# A nanobody against a Holdemanella winged helix-turn-helix protein

The surface our binder covers is a patch of helix, strand and loop, with greasy side chains lying among charged ones. It belongs to a winged helix-turn-helix domain-containing protein from Holdemanella.

Here is the target: MLKENIVDDSYLQFQDILLNKKEETLSCKNIKYQLSKYECSILSLLIRSELNTVPIWLVIEKVWQNMVDVDVKTVSLYISYVNRKLKALDSKAYIKFDEENIELCVNI

And here is the starting nanobody: QVQLVESGGGLVQTGGSLRLSCAASGRSIGDLYVGWFRQAPGKEREFVSSISAGEGNTFYANSVKGRFTISRDNAKNTVYLQMNSLKAEDTAVYYCAALDVRDSDSGVISYAEYWGQGTQVTVSS

Folding the sequences together gives this model.
Amino acid sequence: MLKENIVDDSYLQFQDILLNKKEETLSCKNIKYQLSKYECSILSLLIRSELNTVPIWLVIEKVWQNMVDVDVKTVSLYISYVNRKLKALDSKAYIKFDEENIELCVNI
Amino acid sequence: QVQLVESGGGLVQTGGSLRLSCAASGRSIGDLYVGWFRQAPGKEREFVSSISAGEGNTFYANSVKGRFTISRDNAKNTVYLQMNSLKAEDTAVYYCAALDVRDSDSGVISYAEYWGQGTQVTVSS
């Protein structure tokens, strides 16, 4: 379990994926992809959030601090990037996007 | 419990100005992420502006950037939205919302979301 005061390498797990926050990598089944910092931040926020669900305006606040041209379309674009990498990893995980929230989900 | 009460809406001519207020109770406004949203009849609710907890970083939708300014007065426990150069497309019910975000000792992030009742802004020619 990651805590705010811990000074360690940061690993977060959800189902079949492992996120390394320091390396900014996403892995599944011994295959690893590099993430952009925004992609990594989105996944980290989702994995750490209760019910793996986050309001879009909190995503913007936490991921894009001090950025001036960020809106819902920006979030949607980065969700699509993450989902493409999840699909390429053959992960059961995917991010569902609606008008108010994003949610990290599992295909059954 | 957090309660949010909006005020300052009304009827204004194109090019005019209004200042909306969002008064909070139950928590210090400086500990909340506070945002303004608006909804025109028949349209989806849309983000307008926000101010972050703590440092007070501000964000604006592209449609309002340069015309609207969000600010916070911790002594009055109130967030303001100064709306200048108003246009007909700014006509909407404006809602104040707040997120009370907790990063627990276990590393799990939780949040509680609060909404005000809304205040009508009407921009006429």

Every complex we discuss is a model, and every binding outcome is a prediction drawn from those models. Numbering runs sequentially along each chain, with no antibody scheme.

At the start, the target's helical Trp57 and Leu58 meet nonpolar binder residues, while its Arg48 and Glu50 engage the binder's long CDR3 loop. Each round alters the best design so far, and every substitution is in the binder.

## 1. Positions 33 and 103

We change Tyr33 to Phe in CDR1 and Asp103 to Glu in CDR3. The tyrosine rests on the target's Glu61 and hydrogen-bonds to Lys62; the aspartate forms a salt bridge with target Arg48.

The calculation favors the pair, and we carry it forward. Phe33 gives up the hydrogen bond but adds contact with target Trp57, while Glu103 keeps the bridge. Either could be responsible.

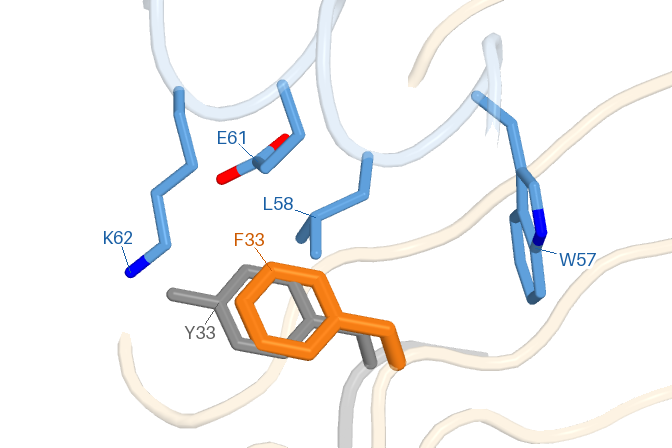
Tyr33 to Phe, with the old side chain gray, the new one orange, and target Trp57, Leu58, Glu61 and Lys62 blue. These views use one predicted model apiece and draw its polar contacts as dashes; the description keeps to bonds found in a majority of the models.

## 2. Positions 33, 52, 59 and 107

Now we try Phe33 to Gln, Ser52 to Ala, Phe59 to Thr and Gly107 to Ser. Both rings touch the target's Glu61, which Ser52 only grazes, and the Gly107 backbone hydrogen-bonds to target Arg48.

This ranks far worse, with no reliable placement of the binder. Losing both aromatic surfaces may be costly, but we cannot separate the changes.

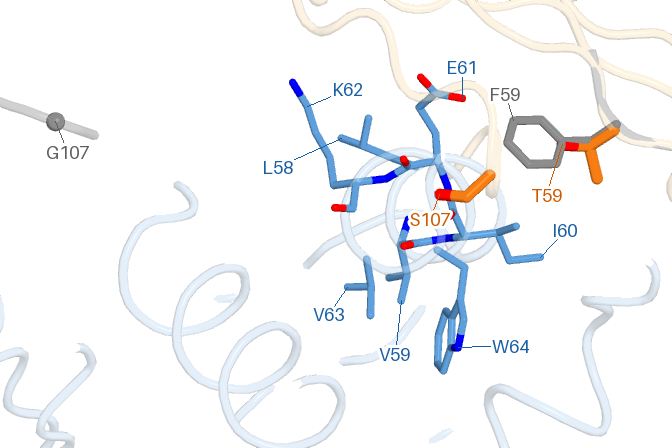
Phe59 to Thr and Gly107 to Ser, laid onto the earlier pose, with target Leu58 through Trp64.

## 3. Positions 34, 99, 107 and 111

Next come Val34 to Met, Leu99 to Tyr, Gly107 to Arg and Tyr111 to Leu. Val34 brushes the target's Trp57, Leu99 lies against Trp57 and Leu58, Gly107 bonds to Arg48, and Tyr111 covers Pro55.

The result is a far poorer predicted binder, its position uncertain. Perhaps tyrosine crowds the nonpolar patch, or the new arginine repels target Arg48.

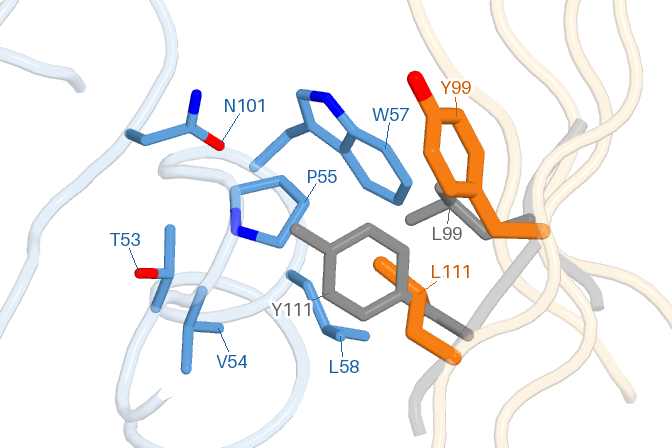
Tyr111 to Leu and Leu99 to Tyr, near target Pro55, Trp57 and Leu58.

## 4. Positions 52, 98, 109 and 111

We take Ser52 to Arg, Ala98 to Leu, Ile109 to Ser and Tyr111 to Met. Ser52 and Ala98 skim the target's Glu61 and Trp57 respectively, and Tyr111 meets Pro55. Ile109 leans on target Arg48 and pairs its backbone with those of Arg48 and Glu50.

The calculation strongly disfavors this set and finds no dependable pose. Serine can still make backbone bonds, but lacks the branched side chain that may support them.

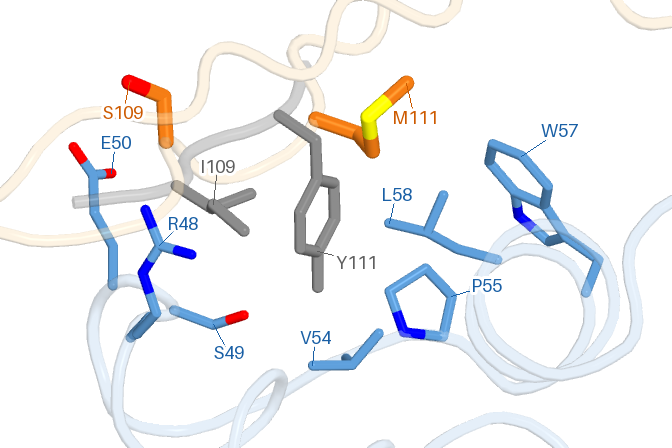
Tyr111 to Met and Ile109 to Ser, near target Arg48, Glu50 and Pro55.

## 5. Positions 35 and 57

Here we change Gly35 to Glu and the binder's Asn57 to Ser. The glycine just reaches the target's Trp57, and the asparagine, in CDR2, hydrogen-bonds to target Asn66.

The variant ranks far worse, and its docking is unresolved. Plausibly, a large, charged side chain fits badly beside the tryptophan.

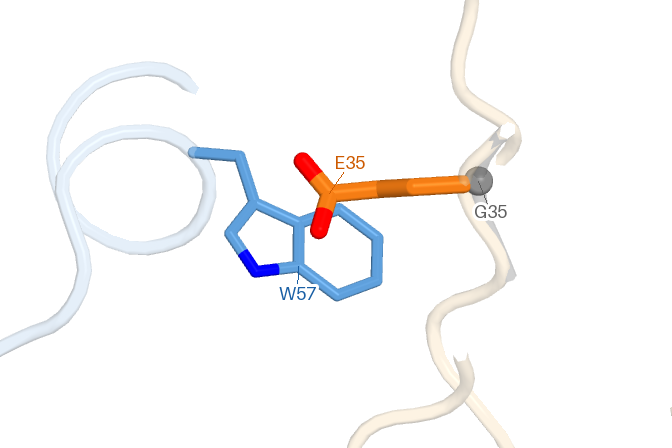
Gly35 to Glu, laid onto the earlier pose, beside target Trp57.

## 6. Position 103

This round has one substitution, Glu103 to Trp, at the salt bridge with target Arg48.

We get a much poorer predicted binder. The tryptophan makes only glancing contact with the target's Arg48 and Lys62, so a ring seems no replacement for the charge pair.

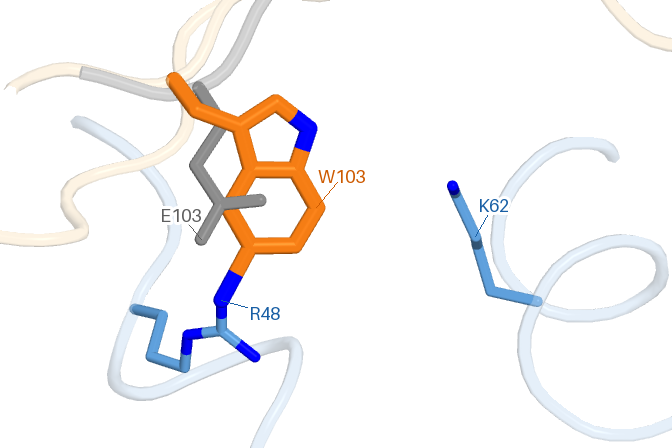
Glu103 to Trp, with target Arg48 and Lys62.

## 7. Positions 107 and 110

Staying in CDR3, we try Gly107 to Trp and Ser110 to Arg. The glycine's backbone bonds to target Arg48, and the serine sits against target Glu50.

The pair is heavily disfavored, and no trustworthy complex emerges. Arginine might suit a neighboring glutamate, but this stretch may lack room for so much bulk.

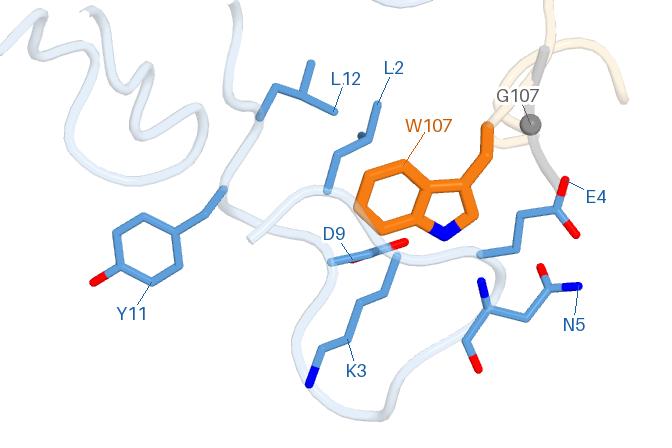
Gly107 to Trp, near target Leu2, Lys3, Tyr11 and Leu12.

## 8. Positions 35 and 57

We change Gly35 to Ala, at the edge of target Trp57, and binder Asn57 to Asp, at the hydrogen bond to target Asn66.

This ranks worse. Ala35 now presses on the tryptophan, while Asp57 holds no lasting contact. The lost bond could explain it, as could crowding by the added methyl.

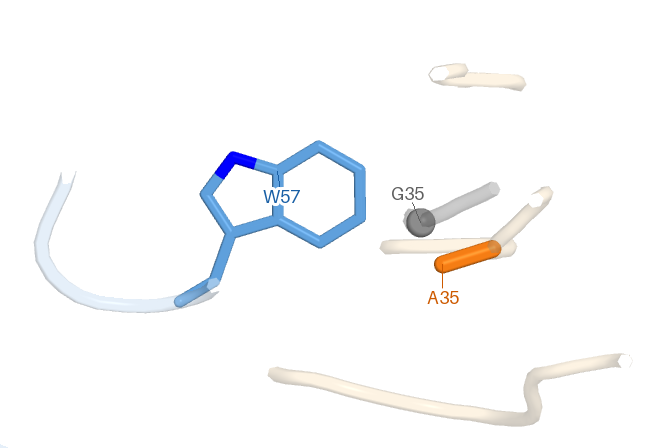
Gly35 to Ala, beside target Trp57.

## 9. Positions 50, 59, 97 and 101

The substitutions are Ser50 to Glu, Phe59 to Tyr, Ala97 to Leu and Val101 to Pro. Ser50 contacts the target's Trp57, as Ala97 faintly does; Phe59 meets Glu61, and Val101 meets Leu58.

Predicted binding is far poorer, with no settled pose. Larger neighbors may squeeze the target's tryptophan, and proline could distort CDR3.

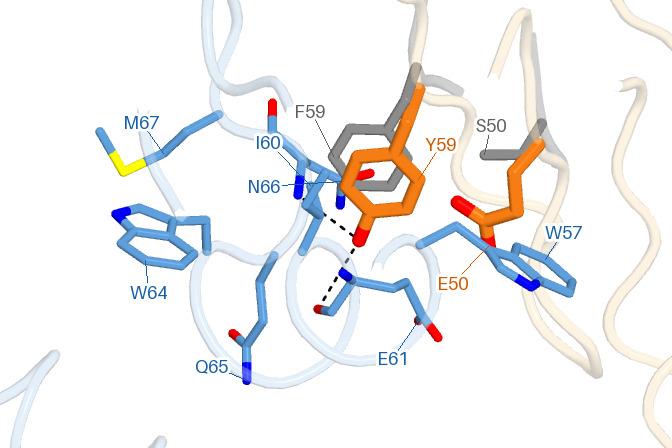
Phe59 to Tyr and Ser50 to Glu, near target Trp57, Ile60 and Glu61.

## 10. Position 103

We take Glu103 to Asp, restoring the starting partner for target Arg48.

The calculation disfavors it, although the salt bridge survives. Glutamate's extra methylene probably allows a more comfortable reach, which suggests it contributed in round 1.

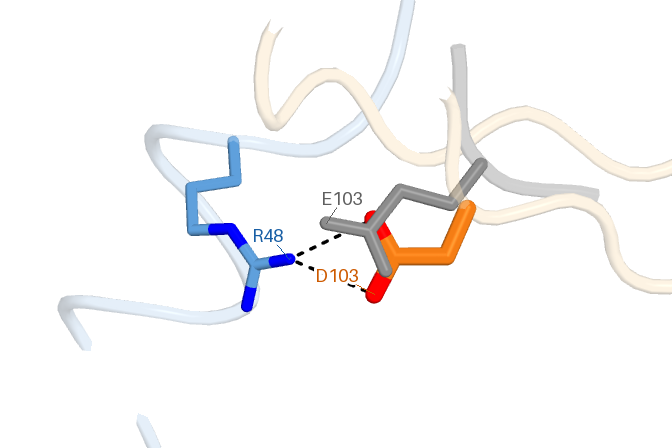
Glu103 to Asp, with target Arg48.

## 11. Positions 59 and 103

Now it is Phe59 to Trp and Glu103 to Tyr. The old residues meet the target's Glu61 and Arg48, respectively.

The design ranks far worse and cannot be placed with confidence. Removing the charge at 103 could be enough, as in round 6, so we learn little about position 59.

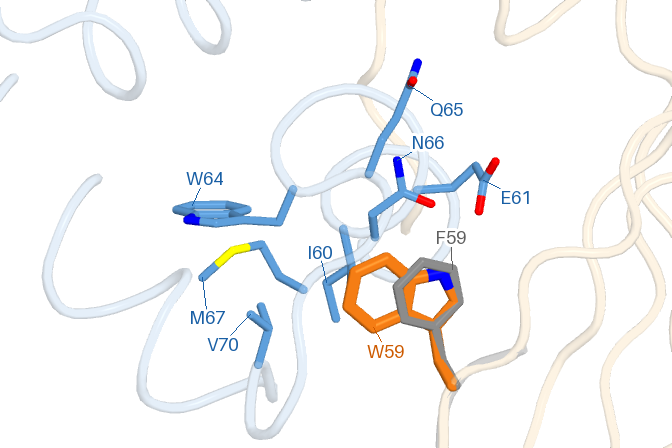
Phe59 to Trp, laid onto the earlier pose, near target Ile60, Glu61 and Asn66.

## 12. Positions 107 and 111

We try Gly107 to Tyr, at the backbone bond to target Arg48, and Tyr111 to Pro, over target Pro55.

This is a far poorer predicted binder, without a credible pose. Trading a flexible glycine away and adding a rigid proline may reshape the loop.

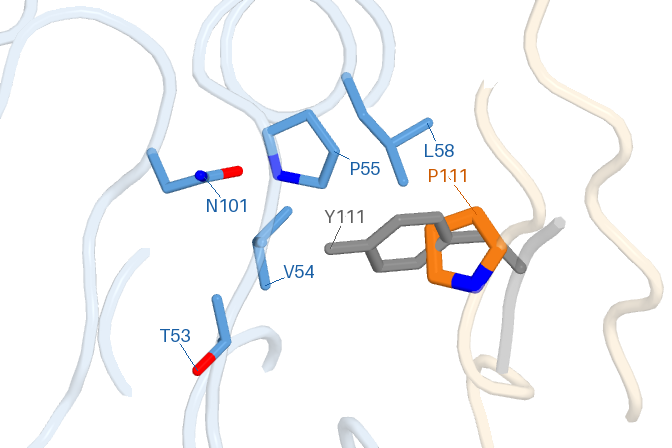
Tyr111 to Pro, near target Thr53, Val54 and Pro55.

## 13. Positions 33 and 99

Next are Phe33 to Tyr and Leu99 to Ile. Both old residues touch the target's Trp57; Phe33 also reaches Glu61, and Leu99 reaches Leu58.

The ranking is about unchanged, so we keep the best design so far. Tyr33 regains its bond to target Lys62 and adds Leu58, Ile99 adds Pro55, and binder Tyr111 picks up Ser49 and Leu58. More contacts need not mean a better prediction.

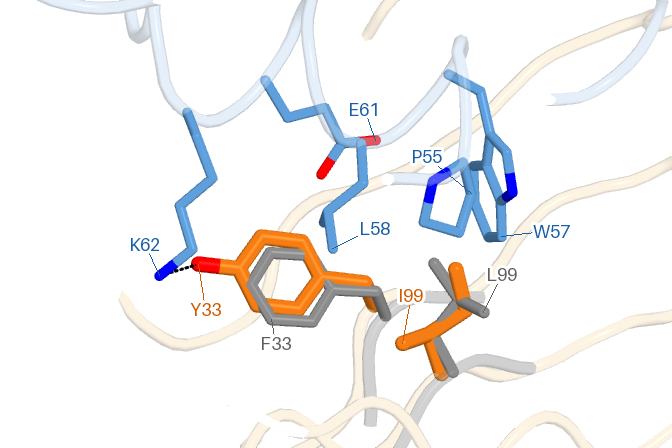
Phe33 to Tyr and Leu99 to Ile, with target Pro55, Trp57, Leu58, Glu61 and Lys62.

## 14. Positions 33, 57, 104 and 111

We combine Phe33 to Leu, Asn57 to Ser, Ser104 to Asp and Tyr111 to Trp. Phe33 lies on the target's Trp57 and Glu61, Asn57 bonds to Asn66, Tyr111 covers Pro55, and Ser104 has no stable partner.

This ranks better and becomes the best design so far. Leu33 meets the target's Trp57 and Leu58, and Trp111 spans Pro55 and Leu58. Ser57 keeps the hydrogen bond, while Asp104 stays free. Better nonpolar fit is a plausible reason, though no substitution is isolated. Since Ser57 is tolerated here, Glu35 looks the likelier problem in round 5.

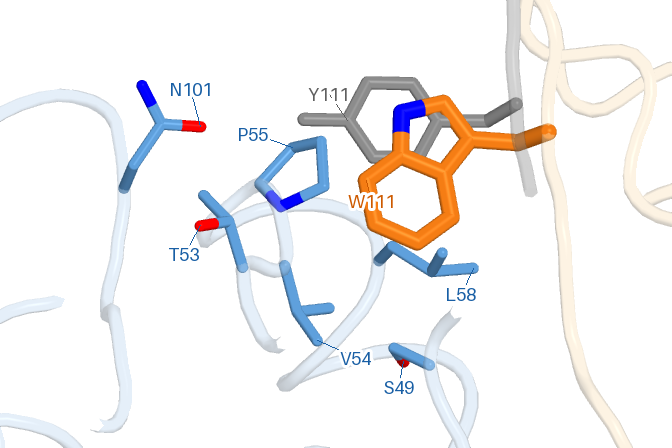
Tyr111 to Trp, near target Thr53, Val54, Pro55 and Leu58.

## 15. Position 113

We change Glu113 to Gln, at a CDR3 position with no consistent target contact.

It is a better predicted binder, and we carry it forward. Gln113 hydrogen-bonds to target Trp57, although some contacts elsewhere lapse, including binder Trp111 with target Leu58. The new bond may help, as may shedding negative charge near target Glu100.

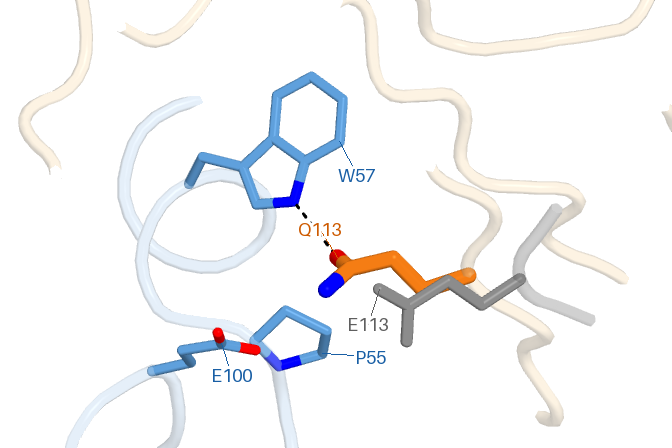
Glu113 to Gln, with target Pro55, Trp57 and Glu100.

## 16. Positions 58, 99, 102 and 103

Here we try Thr58 to Ser, Leu99 to Val, Arg102 to Glu and Glu103 to Ile. Thr58 grazes the target's Asn66, Leu99 spans Pro55, Trp57 and Leu58, Glu103 pairs with Arg48, and Arg102 lacks a steady partner.

The set ranks worse. Val99 retains only target Trp57, Ile103 scarcely reaches Arg48, and neither Ser58 nor Glu102 engages. Thinner packing and the missing bridge probably both matter.

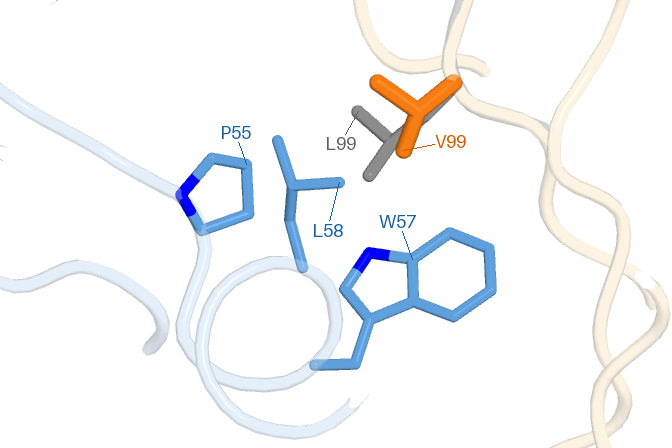
Leu99 to Val, with target Pro55, Trp57 and Leu58.

## 17. Positions 33 and 108

We take Leu33 to Arg and Val108 to Thr. Leu33 now contacts the target's Trp57, Leu58 and Glu61, and Val108 touches Leu2.

The calculation strongly disfavors the pair. Arg33 gains a salt bridge to target Glu61 but leaves Leu58, and Thr108 shifts from Leu2 to Glu50. Binder Ser52 also loses its bond to Glu61. The bridge apparently cannot repay these losses.

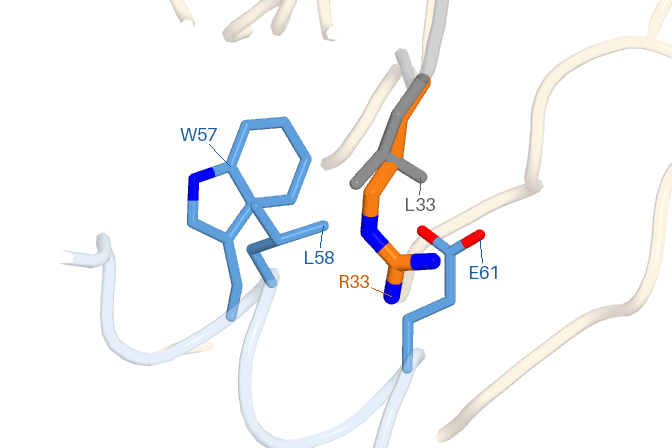
Leu33 to Arg, with target Trp57, Leu58 and Glu61.

## 18. Position 35

The substitution is Gly35 to Val, where the binder lightly touches target Trp57.

It ranks far worse. Valine contacts the tryptophan, but binder Ser50 loses its hold there, and binder Phe59 leaves target Ile60. Together with the alanine and glutamate variants, this suggests the ring needs the space that glycine leaves.

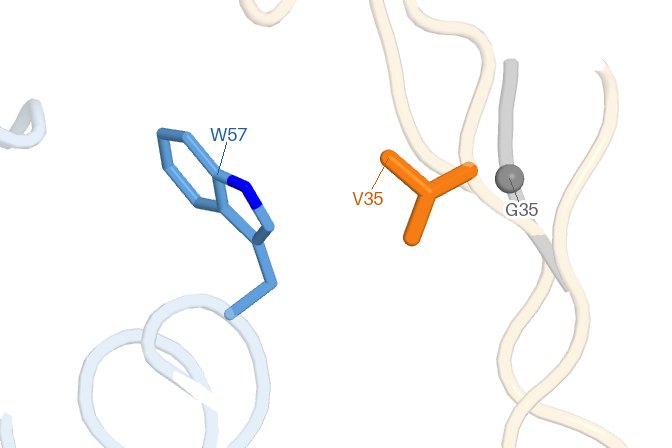
Gly35 to Val, beside target Trp57.

## The resulting design and what this target wants

The overall best is the round 15 design, which ranks far better than the start and has a confidently predicted interface. It carries Leu33, Ser57, Glu103, Asp104, Trp111 and Gln113.

Its sequence is: QVQLVESGGGLVQTGGSLRLSCAASGRSIGDLLVGWFRQAPGKEREFVSSISAGEGSTFYANSVKGRFTISRDNAKNTVYLQMNSLKAEDTAVYYCAALDVREDDSGVISWAQYWGQGTQVTVSS

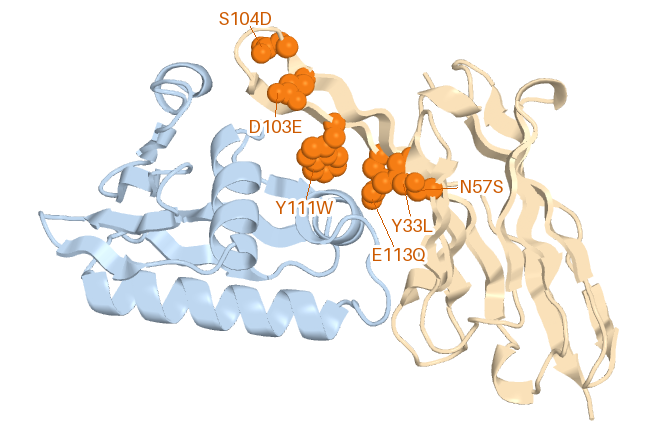
The whole final complex, with the target pale blue, the binder pale orange, and side chains that differ from the start as orange spheres.

The predictions favor a snug, largely nonpolar cradle for the target's Trp57. The binder builds it from Leu33, Leu99 and framework Phe37 and Phe47, with small residues at 50 and 97, glycine at 35, and a hydrogen bond from neutral Gln113. Around it, binder Val101 meets target Leu58, Phe59 meets Ile60 and Asn66, and Trp111 covers the strand from Thr53 to Pro55.

At the target's Arg48, they favor an acidic residue at binder position 103, glutamate over aspartate, alongside backbone bonds from Gly107 and Ile109. Every variant replacing either of those two ranks far worse, though always with other substitutions present.

The things to avoid, by these predictions, are bulk at 35, loss of the charge at 103 and, less certainly, polar side chains at 33 that give up nonpolar packing. A new contact is of little use if it displaces the ones around it.